Client: My target is a bacterial nucleotidyltransferase: MDDRKDFLDSLEALRNALKHEKEAKNSKLIAAGIAKLFETCFEYAWKLLKQEVNKSGIEAYSPRDTIKAAGRTGVLGDVELWLGFLEDRNLSMHDYIGISNDEYLKTIKAFVIEAGKL

The starting design is a 67-residue minibinder: SSSREELRRLRQAVIGPKVQNSALLSEAKRAERSGSNELVRAAVEYGERAAEELDEALREIDEALAQ

How does it sit?

Consultant: Every structure and outcome here is a computed prediction, with no laboratory measurement behind it. The binder's second helix makes most of the contact, laying Leu39, Ala42, Ala43, Glu45 and Tyr46 along the target's helical stretch from Leu29 to Leu37. From the first helix, Leu24 and Glu27 meet target Leu29. Binder Pro17 and Leu54 rest against Tyr96 in a target loop.

Client: The first variant combines Glu27→Asp, Glu38→Asp, Glu45→Asn and Leu54→His. The original residues touch target Leu29, Ala13, Lys36 and Tyr96, respectively. What happens?

Consultant: Predicted binding is weaker, and the binder has no reliable placement. Shortening three side chains and making a leucine polar may erode packing, but the effects can't be separated. The starting design remains the baseline.

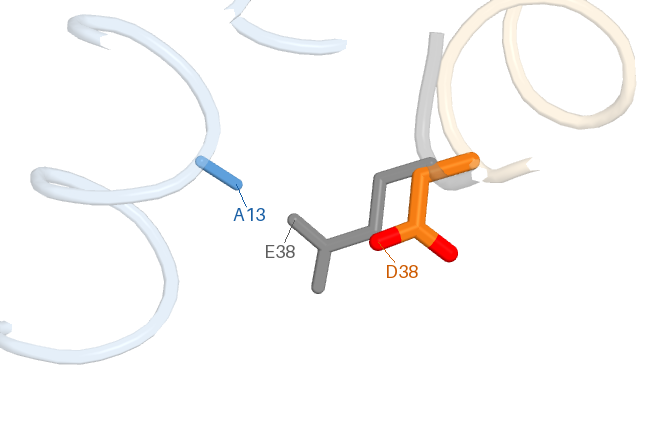
Glu38→Asp near target Ala13, with the old side chain gray, the new one orange and target residues blue. Here and below, any dashes link polar atoms that lie close in one sampled model; only those that persist from model to model count as bonds in the text.

Client: What about Leu39→Phe with Glu45→Asp? The leucine lies against target Ile30, Gly33 and Ile34, and the glutamate against target Lys36.

Consultant: This pair weakens predicted binding and leaves the pose uncertain. The ring may be too bulky against the target helix, or aspartate too short to lie along the lysine.

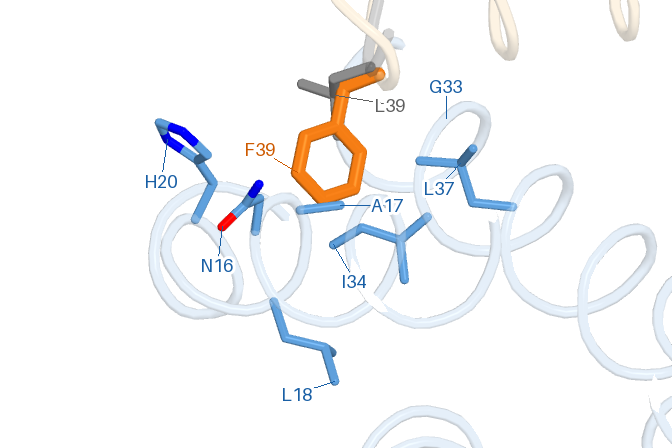
Leu39→Phe overlaid on the baseline pose, near target Ala17, His20, Gly33 and Ile34.

Client: Suppose Leu39→Trp comes with Leu24→Asp, replacing a leucine that touches target Lys28 and Leu29?

Consultant: Predicted binding is weaker, with no dependable arrangement to inspect. Tryptophan could crowd the helix, while aspartate puts a charge where a nonpolar side chain covers target Leu29.

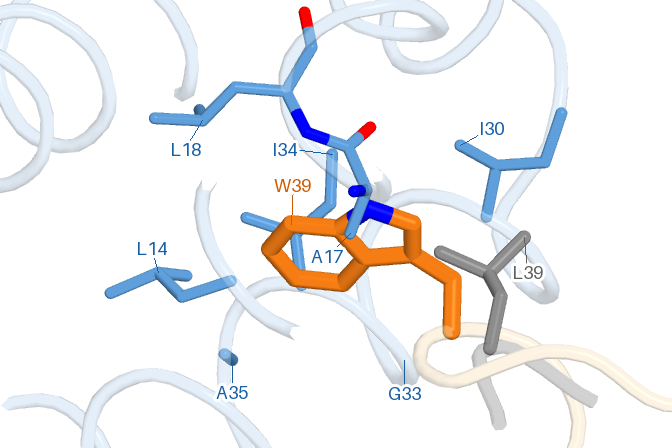
Leu39→Trp overlaid on the baseline pose, near target Ala17, Ile30, Gly33 and Ile34.

Client: Next come Leu24→Phe, Ala42→Asp, Glu45→Phe and Tyr46→Asn. Ala42 sits against target Gly33, Lys36 and Leu37. Tyr46 touches target Ala32, Ala35 and Lys36 and hydrogen-bonds to the backbone of Ser92.

Consultant: The variant is predicted to bind more weakly, and its position is unresolved. Aspartate may be hard to bury in alanine's small space, and asparagine lacks tyrosine's broad surface. Either phenylalanine could also contribute.

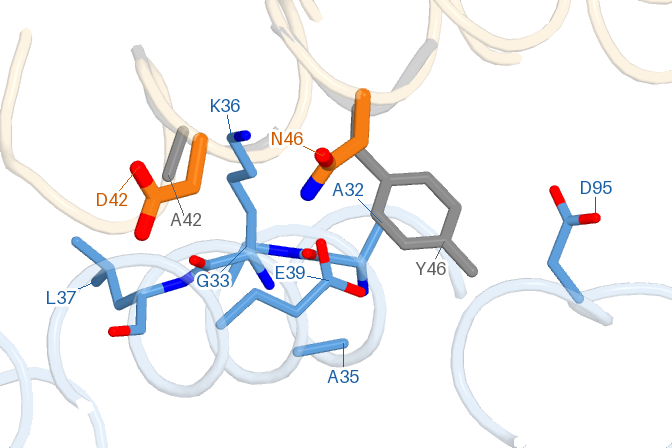
Tyr46→Asn and Ala42→Asp overlaid on the baseline pose, near target Ala32, Gly33, Lys36 and Leu37.

Client: And Gln20→Trp alone? That first-helix glutamine only grazes target Lys28.

Consultant: Predicted binding weakens, and no convincing pose emerges. So little contact is at stake that its loss hardly explains this. Perhaps the large ring is hard to accommodate in the existing arrangement.

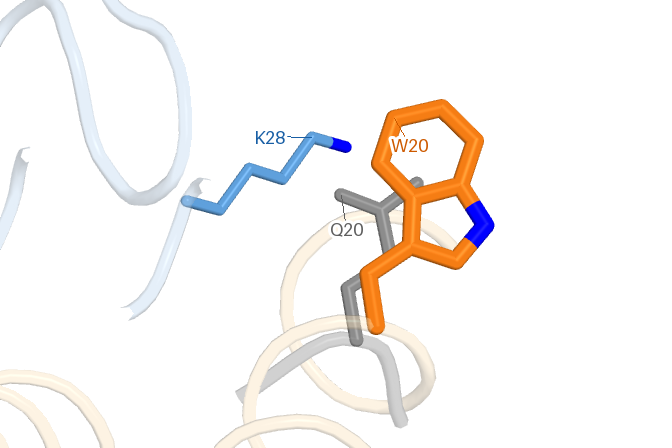
Gln20→Trp beside target Lys28.

Client: What if Gln20→Trp is paired with Leu39→Thr, changing the leucine on target Ile30, Gly33 and Ile34?

Consultant: Predicted binding is about level with the baseline, which stays. The binder sits differently, though. Trp20 lies against target Leu29, Ala32, Gly33 and Lys36 and hydrogen-bonds to the Leu29 backbone, while Thr39 has no lasting contact. Since tryptophan alone does worse, the threonine seems to permit another way of docking.

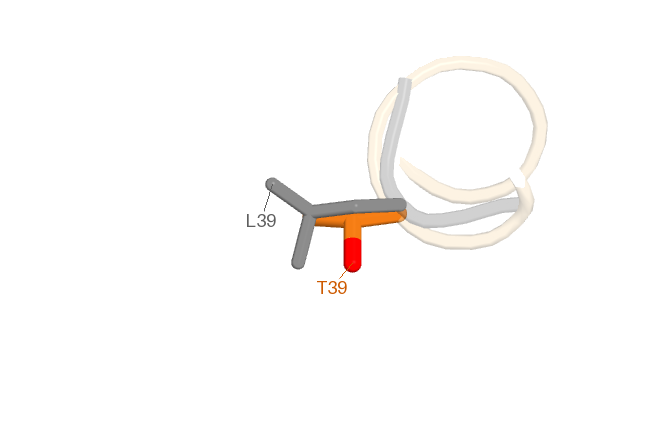
Leu39→Thr with the old binder overlaid on the new pose, and no target residue close enough to draw.

Client: How does Tyr46→Ala fare? That tyrosine spans target Ala32, Ala35 and Lys36 and reaches Ser92.

Consultant: It gives weaker predicted binding and no trustworthy placement. A methyl group can neither cover that surface nor make the hydrogen bond, which suggests this position needs reach.

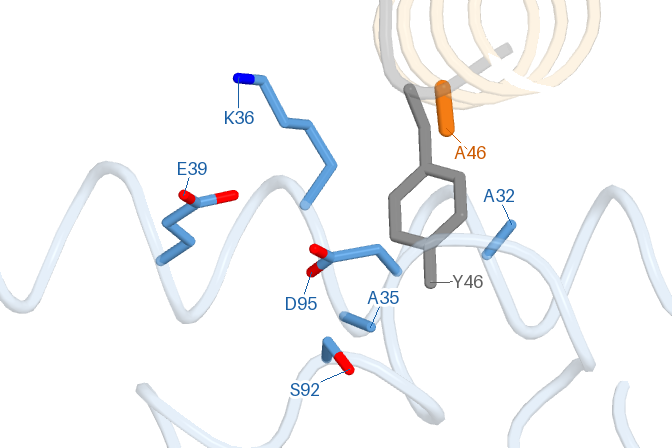
Tyr46→Ala near target Ala32, Ala35, Lys36 and Ser92.

Client: At the same site, take Tyr46→Trp together with Arg49→Glu. The arginine just brushes target Met93.

Consultant: Predicted binding is stronger, and both replacements enter the baseline. Trp46 contacts target Ala32, Lys36, Tyr96 and Ile99. Glu49 forms a salt bridge with target Lys36, despite lying near the like-charged target Glu39, and binder Glu53 gains a hydrogen bond to target His94. The wider ring and the charge pairing could each help.

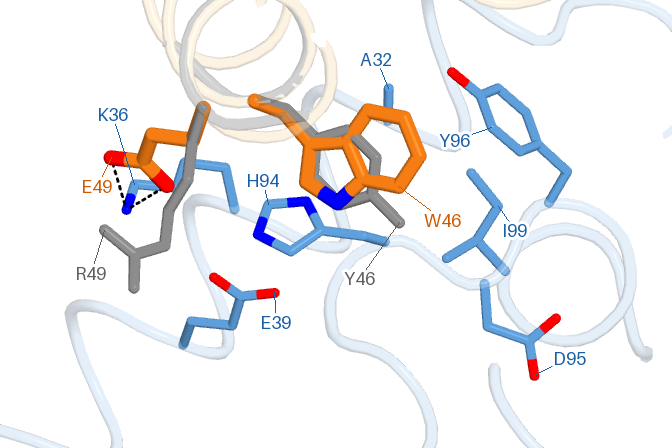
Tyr46→Trp and Arg49→Glu among target Ala32, Lys36, Glu39, Tyr96 and Ile99.

Client: What about Ala13→Leu and Pro17→Ala in the binder's first helix? The alanine has no steady contact, and the proline now only skims target Tyr96.

Consultant: Predicted binding is essentially unchanged, so neither is kept. Leu13 finds no steady partner, and Ala17 skims the tyrosine as proline does. The interface apparently gains and loses little.

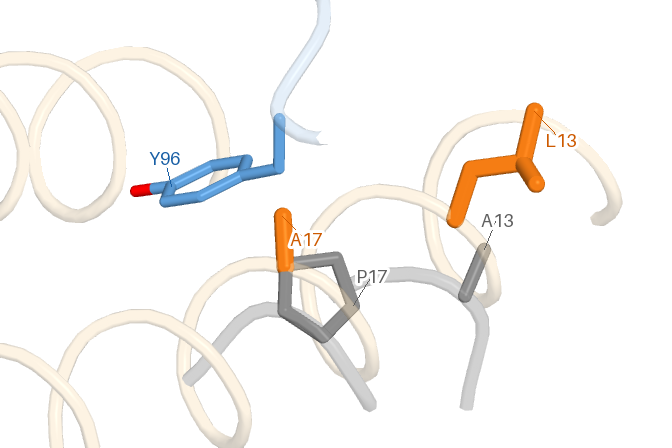
Pro17→Ala and Ala13→Leu with target Tyr96.

Client: And Ala42→Asn by itself, at the spot facing target Gly33, Lys36 and Leu37?

Consultant: Predicted binding is much weaker, without a credible pose. Glycine has no side chain, so it lets another helix approach closely. Alanine probably fits that gap, whereas a larger, polar amide would push the helices apart.

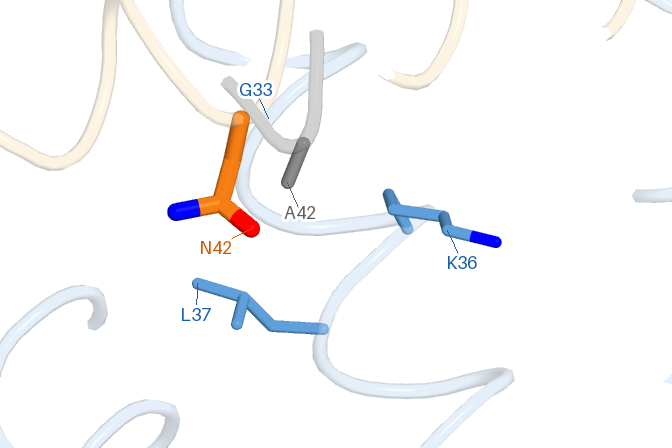
Ala42→Asn facing target Gly33, Lys36 and Leu37.

Client: Another variant has Glu38→Ala, Ala42→Thr, Glu49→His and Glu53→Tyr. Besides that same alanine, it alters light contacts with target Ala13 and Leu37, the bridge to Lys36 and the hydrogen bond to His94.

Consultant: Here predicted binding is far weaker, and the binder can't be placed with confidence. Branched threonine may crowd the gap, and histidine would give up the salt bridge, but no single cause is isolated.

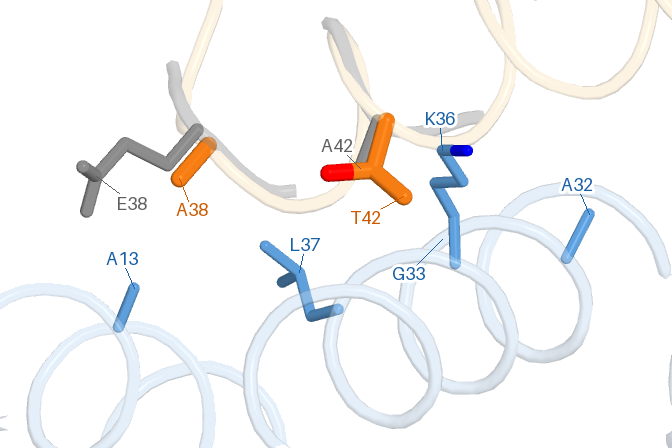
Ala42→Thr and Glu38→Ala overlaid on the baseline pose, near target Ala13, Gly33, Lys36 and Leu37.

Client: Now consider Ala13→Leu, Leu39→Ile, Trp46→Arg and Ala50→Lys. Neither alanine has a steady contact. Leu39 touches target Ile30, Gly33 and Ile34, and Trp46 touches target Ala32, Lys36, Tyr96 and Ile99.

Consultant: Together they strengthen predicted binding and become the baseline. Arg46 runs along target Ala32, Ala35 and Lys36, forms a salt bridge with Glu39 and hydrogen-bonds to Ser92. Binder Ile39 meets target Ala17, His20, Ile30 and Gly33. Leu13 lightly touches target Tyr96, and Lys50 grazes target Ser92 and Met93.

Binder Ala43 and Glu45 lose their packing on target Leu29 and Lys36, but Glu49 is no longer close to target Glu39. Arginine plausibly suits a nonpolar patch with an acid at its edge, though the credit belongs to the whole set.

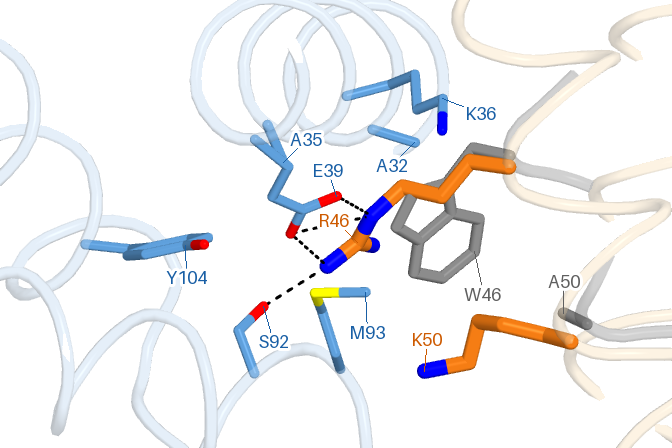
Trp46→Arg and Ala50→Lys near target Ala32, Lys36, Glu39, Ser92 and Met93.

Client: What do Glu53→Trp and Glu60→Asp do? Glu53 now makes only glancing contact with target Met93 and His94, and Glu60 has no steady partner.

Consultant: The result is stronger predicted binding, and both are carried forward. Trp53 rests against target His94 and Tyr96, while Asp60 stays out of contact. A broad ring against the loop's aromatic side chains is the likelier explanation, although it isn't tested alone.

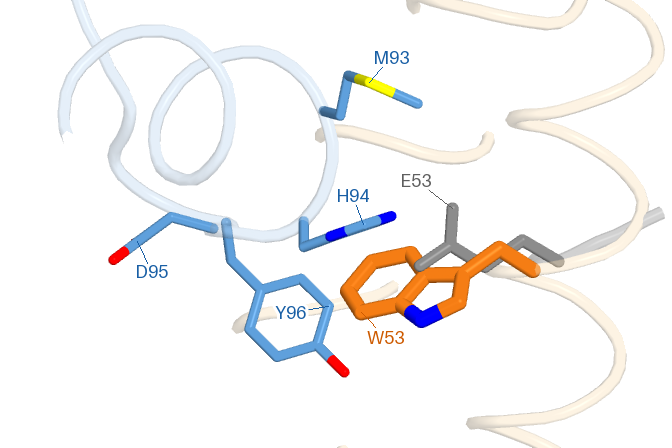
Glu53→Trp beside target Met93, His94, Asp95 and Tyr96.

Client: How about Pro17→Lys, Ile39→Met, Glu45→Tyr and Arg46→Trp? In that order, the old residues touch target Tyr96, fill the patch around Ile30, brush Lys36, and bond with Glu39 and Ser92.

Consultant: Predicted binding becomes much weaker, with no settled pose. Tryptophan can't keep arginine's salt bridge, yet it appears at this position in an earlier improvement. The other replacements, or its changed surroundings, may therefore matter as much.

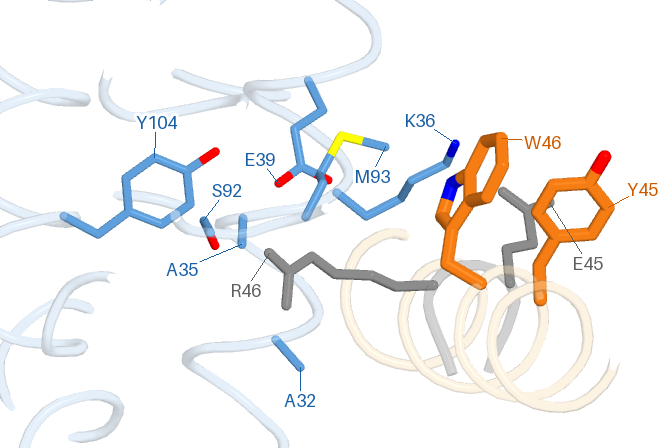
Arg46→Trp and Glu45→Tyr overlaid on the baseline pose, near target Ala32, Lys36, Glu39 and Ser92.

Client: And Leu10→Lys? In the baseline, that first-helix leucine leans on target Tyr96.

Consultant: Predicted binding is stronger, so the lysine joins the baseline. It has no steady target contact itself. Binder Leu13 now settles against Tyr96, while binder Leu54 loses its contact there. Repacking around the tyrosine may help, but the contacts don't clearly explain the gain.

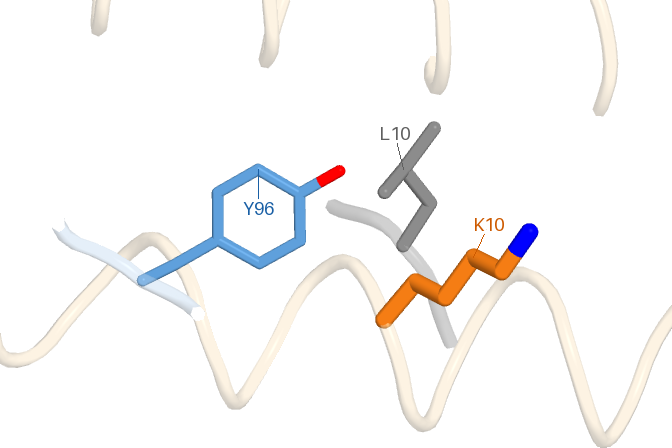
Leu10→Lys with target Tyr96.

Client: What happens with Ile39→Pro and Trp53→Asp? The isoleucine touches target Ala17, His20, Ile30 and Gly33, and the tryptophan touches target His94 and Tyr96.

Consultant: Predicted binding is far weaker, and the baseline stands. Pro39 keeps those contacts except Gly33, while Asp53 has no steady partner. Binder Glu27 gains packing on target Leu29, but Leu13 leaves target Tyr96, Arg46 leaves target Ala35, and Lys50 loses a hydrogen bond to the target's Ser92 backbone. Proline may distort the helix, and removing the ring probably loosens the hold on the loop.

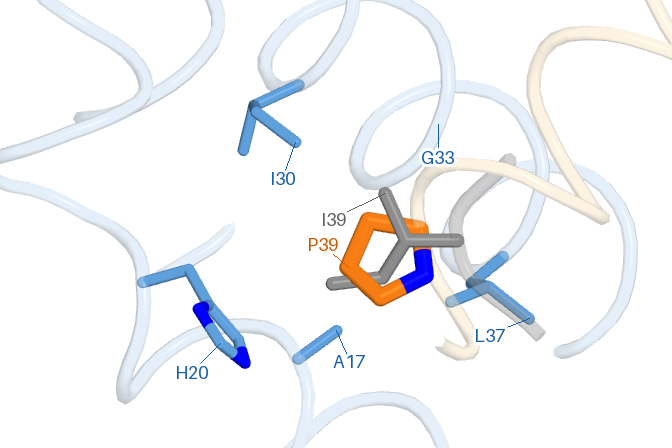
Ile39→Pro among target Ala17, His20, Ile30, Gly33 and Leu37.

Client: Which design is best overall?

Consultant: The one carrying Leu10→Lys, Ala13→Leu, Leu39→Ile, Tyr46→Arg, Arg49→Glu, Ala50→Lys, Glu53→Trp and Glu60→Asp relative to the start. Its predicted binding is much stronger than the starting design's, and its interface is modelled with confidence.

Its sequence is: SSSREELRRKRQLVIGPKVQNSALLSEAKRAERSGSNEIVRAAVERGEEKAEWLDEALRDIDEALAQ

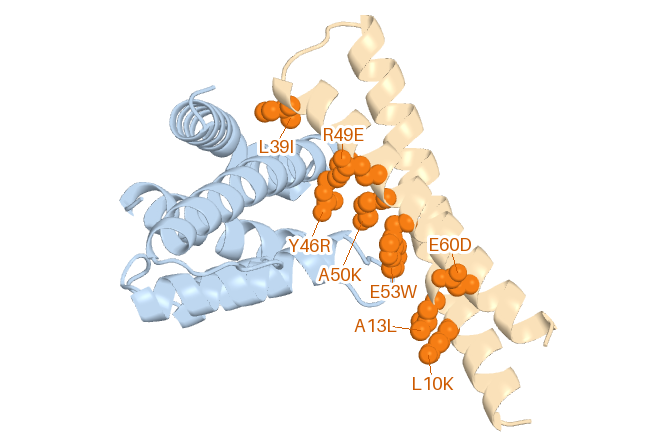
The whole final complex, with the target pale blue, the binder pale orange and side chains that differ from the start as orange spheres.

Client: So what does this target want from a binder?

Consultant: The predictions favor a helix lying close over target Gly33, with a small alanine at binder position 42 and a branched aliphatic residue, isoleucine or leucine, at 39. Binder Leu24 covers target Lys28 and Leu29 alongside. Position 46 appears to need a long or broad side chain. Aromatic rings serve there, and arginine adds a salt bridge to target Glu39, while glutamate at binder position 49 pairs with target Lys36.

At the target's loop and its approach, the favored design sets Lys50 against Ser92 and Met93, an aromatic Trp53 against His94 and Tyr96, and nonpolar Leu13 and Val14 against Tyr96.

Single replacements argue against asparagine at binder position 42, alanine at 46 and, in the starting design, tryptophan at 20. Less directly, the combined variants suggest avoiding other larger or polar residues at 42, aromatic rings or proline at 39, and aspartate at 24 or 53.